Substitutions in a minibinder against a winged helix-turn-helix regulator

The binder covers a surface of two adjoining parts on a winged helix-turn-helix transcriptional regulator from a Candidatus Bathyarchaeota archaeon. One part is a helical face, with a hydrophobic patch bordered by charged side chains. The other is the wing, a pair of strands that offers a tyrosine ring and exposed backbone. Every structure and outcome here is computed, and nothing about binding has been measured.

Target sequence: MMGKIGEIEPEELRLTEVFRALGEVKRFLIFKNLRVGPCYADELVELLGISRPALGKHMRVLIDAGLARLKYTIEDGKTKARLELTDISSKMATLVDEMVSGIIKDILSREKTLKAELVEAEIQYVSTKATLESLEKKHKEGSISEEEYVRLRTLYEGQLKRLSDKLTKLQHLITV

Starting binder, 73 residues: SNLNEDLAELINEYEVDGEFGIDFMWDLDEDGLTESDVLDIVEKFVKALEDNDEEPETAAAFKAFAKKYRALQ

The binder's first helix lies along the wing, and its second helix sets Ile22, Met25 and Trp26 against the helical face. All substitutions are in the binder. Each mutant is made from the template, meaning the best design so far, and is compared with it.

Changing aspartate 17 to glutamate and glutamate 19 to aspartate gives a mutant that scores below the template. Asp17, in a loop, rests on target Ile63, and Glu19, in the second helix, forms a salt bridge with target Arg60. The mutant cannot be placed reliably on the target. Both charges are preserved, so side-chain reach may matter at one position or both.

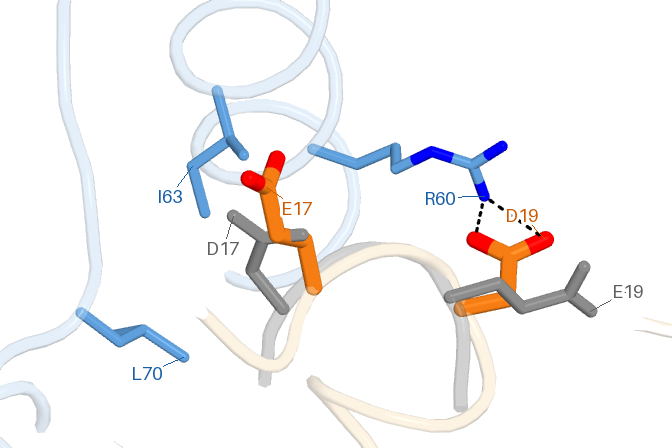
Aspartate 17 to glutamate and glutamate 19 to aspartate, with old side chains gray, new ones orange, and target Arg60, Ile63 and Leu70 blue. Dashes in these pictures mark polar contacts in a single prediction; the text goes by what most predictions agree on, which may be fewer bonds.

Methionine 25 to tyrosine scores below the template. From the second helix, the methionine reaches among target Ala41, Met59, Leu70 and Ala81. With tyrosine the docking is uncertain, probably because a rigid ring with a polar tip fits this hydrophobic hollow less well than a flexible chain.

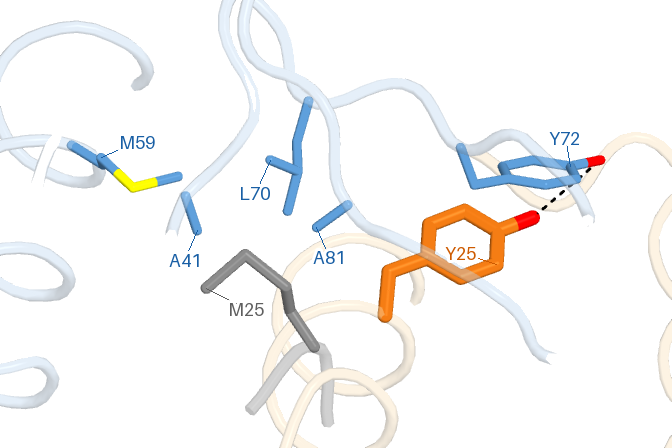
Methionine 25 to tyrosine, among target Ala41, Met59, Leu70, Tyr72 and Ala81.

With glutamate 55 to aspartate, the design scores below the template. This loop residue has no lasting contact with the target, yet the mutant lacks a dependable predicted complex. The contacts do not explain the result.

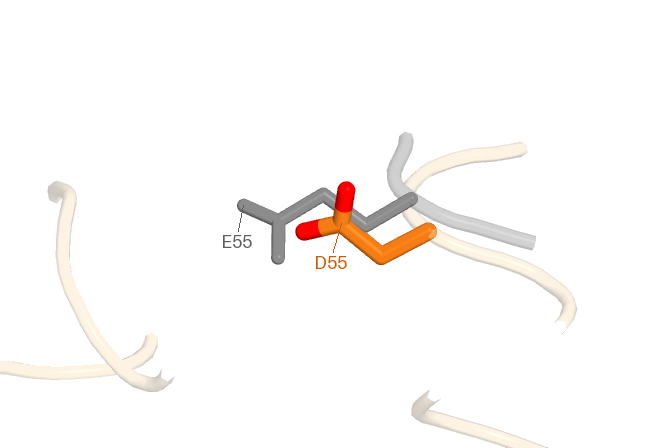
Glutamate 55 to aspartate, with no target residue close enough to draw.

Leucine 7 to histidine, together with phenylalanine 24 to isoleucine, scores far below the template. Leu7 in the first helix lies against target Thr79, while Phe24 in the second only grazes target Tyr72. No clear binding arrangement emerges for the mutant. A more polar residue at the wing or altered packing within the binder could be responsible.

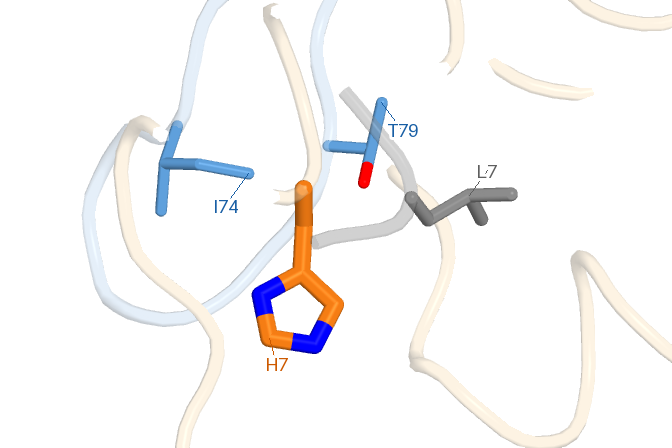
Leucine 7 to histidine, near target Ile74 and Thr79.

The mutant carrying tryptophan 26 to methionine scores below the template. The broad indole ring spans target Ala41, Arg52 and Leu55, and without it the binder's placement is doubtful. Methionine is also hydrophobic, but is probably too slim to cover the same area.

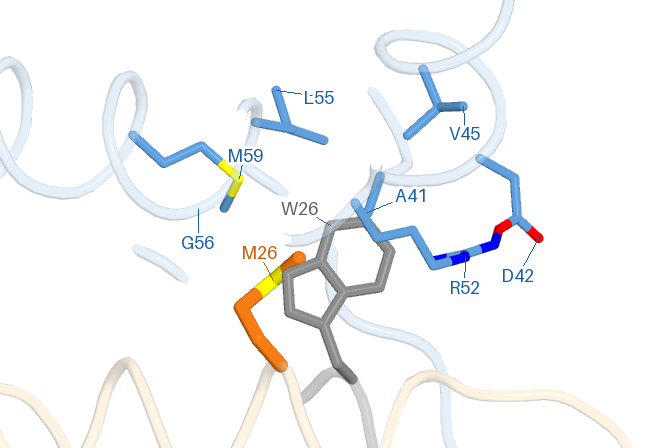
Tryptophan 26 to methionine, with target residues including Ala41, Arg52 and Leu55.

Asparagine 12 to glutamine scores far below the template. Asn12, in the first helix, touches target Lys71 and Tyr72 and hydrogen bonds to the backbone of the latter. Glutamine offers the same amide but yields no trustworthy complex. Because a backbone partner can hardly move, one extra methylene may be enough to spoil the bond.

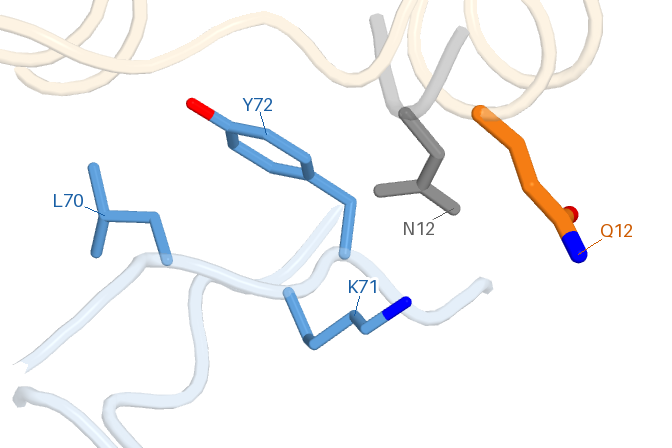
Asparagine 12 to glutamine, beside target Leu70, Lys71 and Tyr72.

After the substitution of leucine 28 to valine, the binder scores below the template. Leu28, in the second helix, only brushes target Tyr72, Lys78 and Thr79, yet the mutant has no well-defined position on the target. Valine is shorter and branches next to the backbone, which may suit the helix poorly.

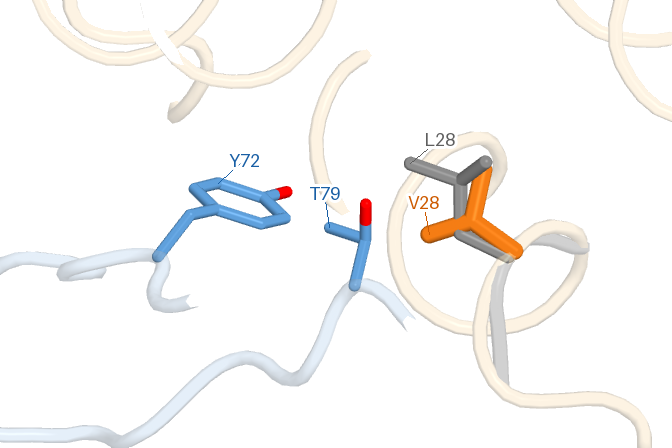
Leucine 28 to valine, near target Tyr72 and Thr79.

Phenylalanine 62 to methionine scores above the template. The position is in the fourth helix, where neither residue keeps a contact with the target, so any benefit is presumably indirect, perhaps through the binder's own packing. Met62 is carried forward.

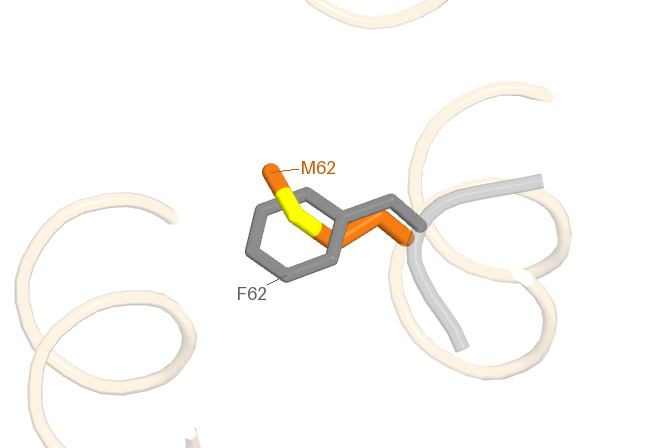
Phenylalanine 62 to methionine, with no target residue within drawing range.

Combining phenylalanine 24 to leucine with aspartate 29 to asparagine gives a design that scores far above the template. Position 24 just skims target Tyr72 either way. Asp29, at the end of the second helix, forms salt bridges with target Arg52 and Lys80 and a backbone hydrogen bond to Lys78, but sits near the like charge of target Asp42. Asn29 instead lies against target Lys80 and Ala81, bonding through its own backbone to the former and to the backbone of the latter.

Nearby, binder Met25 and Leu28 gain contacts with target Tyr72, binder Glu30 moves its backbone bond from target Lys78 to Lys80, and binder Asp31 loses its salt bridge to Lys78. Relief of repulsion and a closer fit to the wing are plausible causes, although the two substitutions are not tested apart. Both enter the template.

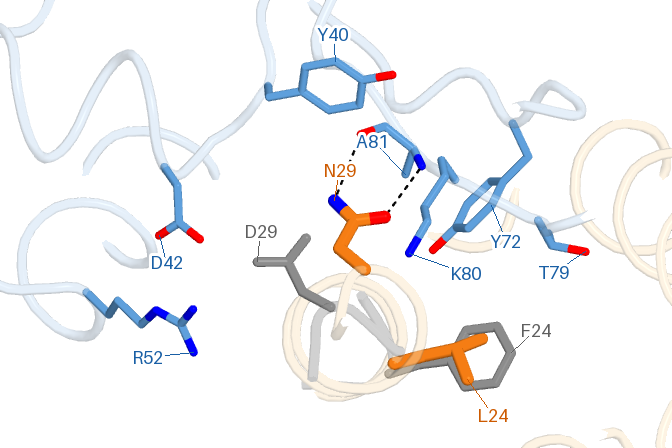
Phenylalanine 24 to leucine and aspartate 29 to asparagine, with target residues including Asp42, Arg52, Tyr72, Lys80 and Ala81.

On its own, glutamate 19 to aspartate scores about level with the template. Here Glu19 hardly reaches target Arg60, whereas Asp19 forms a salt bridge with it, so that pairing seems to add little. This hints that position 17 caused the earlier paired loss, though the template has since changed. Glu19 stays.

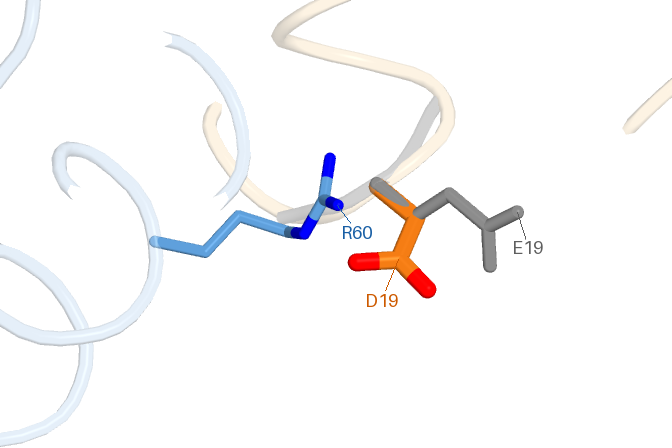
Glutamate 19 to aspartate, opposite target Arg60.

Leucine 28 to proline scores far below the template. The leucine now rests on target Tyr72, and with proline the prediction settles on no reliable complex. Proline lacks the backbone hydrogen that a helix uses for bonding, so, as with valine, a disturbed second helix is a reasonable explanation.

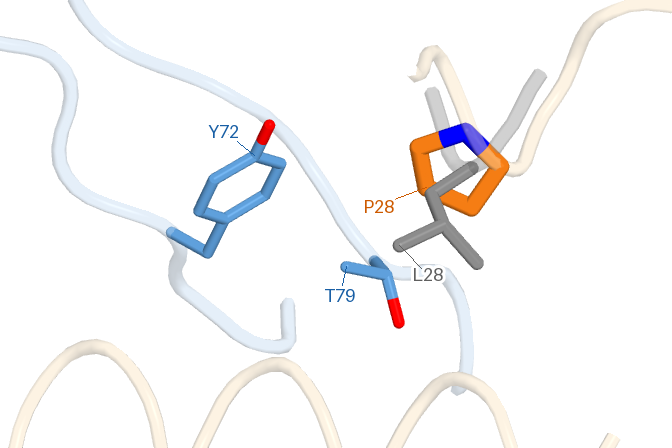
Leucine 28 to proline, near target Tyr72 and Thr79.

Switching glutamate 5 to arginine leaves the design scoring below the template. Glu5, in the first helix, leans on target Ile74, which the arginine scarcely meets. The looser contact may account for the drop, as may a positive charge near the start of a helix, where acidic residues are generally favored.

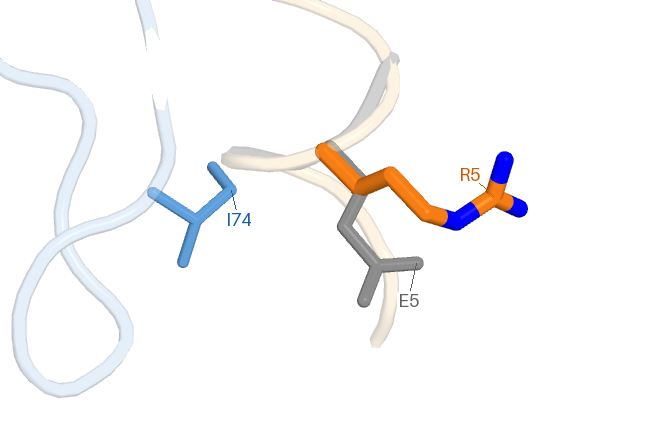
Glutamate 5 to arginine, beside target Ile74.

Asparagine 4 to histidine scores much the same as the template. Asn4, early in the first helix, sits against target Gly77 and Lys78 and hydrogen bonds to Gly77 and Thr79. Histidine loses the Gly77 bond but keeps the packing and the Thr79 bonds, and also presses on Thr79. Elsewhere, binder Asp17 gains contact with target Leu70 and binder Asn12 loses it with target Lys71. These changes appear to cancel, and Asn4 is retained.

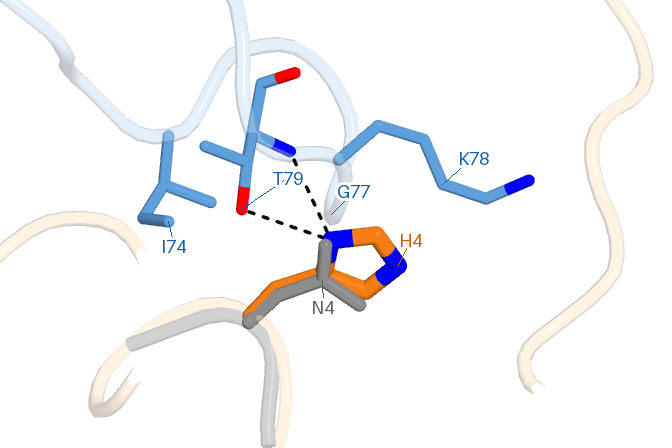
Asparagine 4 to histidine, with target Ile74, Gly77, Lys78 and Thr79.

With isoleucine 11 to alanine, the mutant scores above the template. Either side chain touches target Tyr72 from the first helix, but with alanine, Val16 in the binder's loop also packs against that tyrosine and makes a backbone hydrogen bond to it. Binder Leu28 gains a backbone bond to target Lys80. In exchange, binder Met25 loses its bond to Tyr72, Asn29 its packing on target Ala81, and Asp31 a salt bridge to target Lys80. The smaller residue may let the loop close around the ring. Ala11 joins the template.

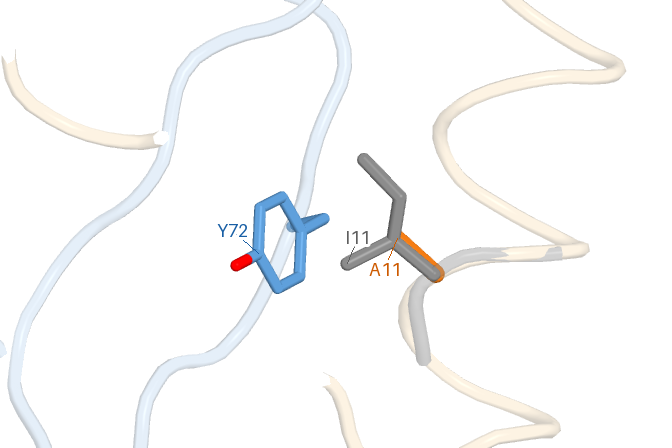
Isoleucine 11 to alanine, next to target Tyr72.

Alanine 8 to leucine scores far below the template. The methyl group of Ala8 sits on target Tyr72, about one helical turn from binder Ala11. The leucine mutant finds no convincing fit, which suggests there is little spare room between the first helix and the wing.

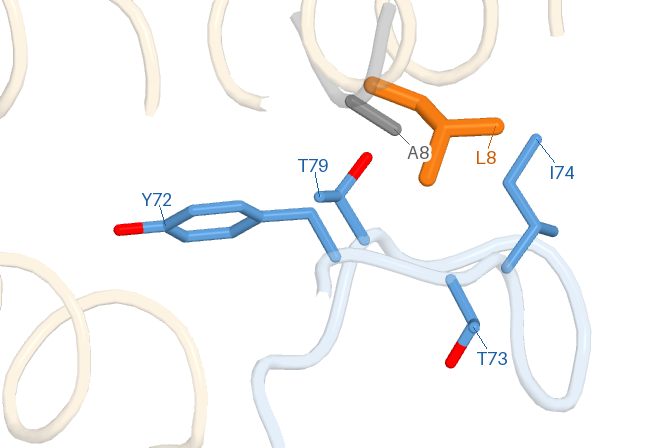
Alanine 8 to leucine, with target Tyr72, Thr73, Ile74 and Thr79.

The pair valine 16 to glutamate and aspartate 17 to leucine scores far below the template. In this loop, Val16 holds target Tyr72, while Asp17 touches target Ile63 and hydrogen bonds to the backbone of target Leu70. Glu16 makes no stable contact, and Leu17, whose side chain cannot hydrogen bond, lies on Tyr72 instead. Binder Leu28 and Glu30 also lose their backbone bonds to target Lys80. The loop seems to need its hydrophobic and acidic residues in the original order, though neither substitution can be singled out.

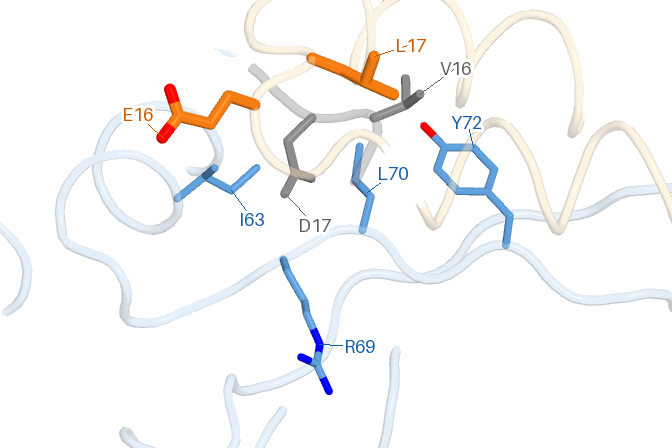
Valine 16 to glutamate and aspartate 17 to leucine, with target Ile63, Arg69, Leu70 and Tyr72.

A mutant with alanine 11 to glutamate and asparagine 29 to aspartate scores far below the template. Ala11 meets target Tyr72 and Asn29 bonds to target Lys80 and Ala81, but the mutant's placement is too uncertain to assign contacts. Glutamate puts bulk and charge beside the ring, and aspartate may restore the repulsion from target Asp42. Either or both could explain the loss.

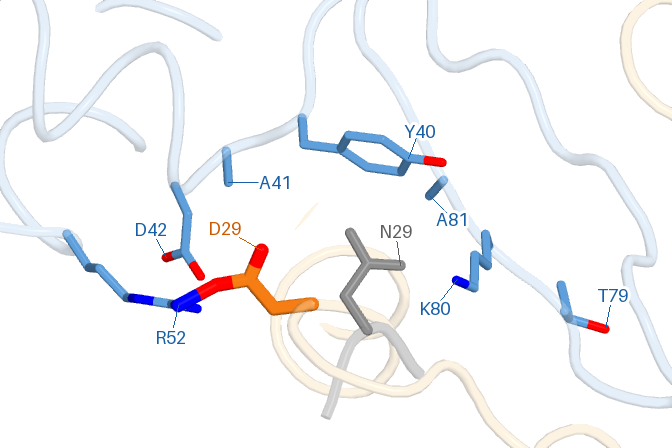
Asparagine 29 to aspartate, with target residues including Asp42, Arg52, Lys80 and Ala81.

Changing alanine 8 to asparagine produces a design that scores far below the template. Like alanine, Asn8 touches target Tyr72, and it adds a hydrogen bond to that residue's backbone, but the binder shifts. Binder Asn4 leaves target Gly77 and Lys78 for Thr73 and Ile74, and binder Leu3 also meets Ile74. As with leucine, the larger side chain appears not to fit the original arrangement.

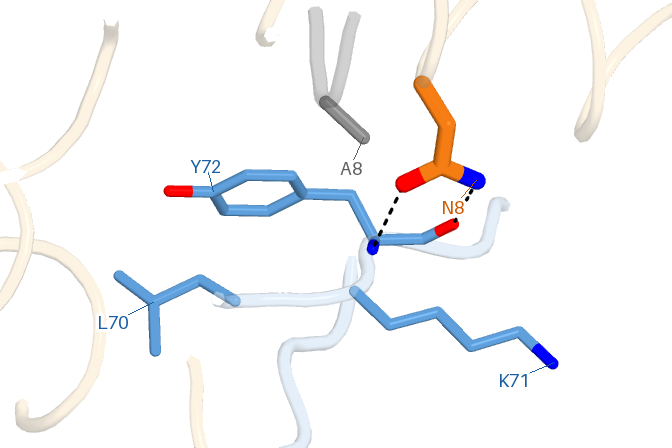
Alanine 8 to asparagine, with the old binder laid onto the new pose beside target Leu70, Lys71 and Tyr72.

The best design overall carries isoleucine 11 to alanine, phenylalanine 24 to leucine, aspartate 29 to asparagine and phenylalanine 62 to methionine. It scores far above the starting binder, and its interface is predicted with confidence.

Final sequence: SNLNEDLAELANEYEVDGEFGIDLMWDLNEDGLTESDVLDIVEKFVKALEDNDEEPETAAAMKAFAKKYRALQ

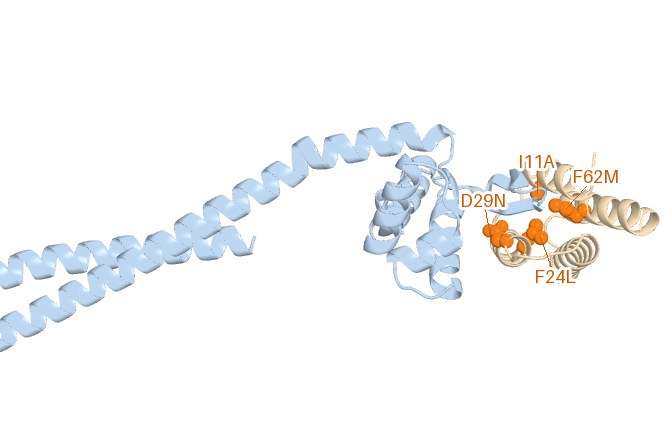
The final complex, with the target pale blue, the binder pale orange, and side chains that differ from the start as orange spheres.

At the wing, the predictions favor a binder that fits closely around target Tyr72, with small side chains at binder positions 8 and 11, a hydrophobic Val16 and a helix-compatible Leu28. They also favor short polar side chains that bond to the target's backbone: Asn12, Asp17 and Asn29, although the evidence for the last two comes from paired substitutions. Binder position 4 accepts asparagine or histidine, both of which bond to target Thr79, and binder Glu5 and Leu7 add packing nearby.

On the helical face, the predictions favor a flexible hydrophobic residue at binder position 25 and a broad aromatic one at 26, alongside the untested Ile22. Either acidic residue serves at position 19. They disfavor bulk at position 8, a longer amide at 12, arginine at 5, poor helix formers at 28 and, probably, a negative charge facing target Asp42.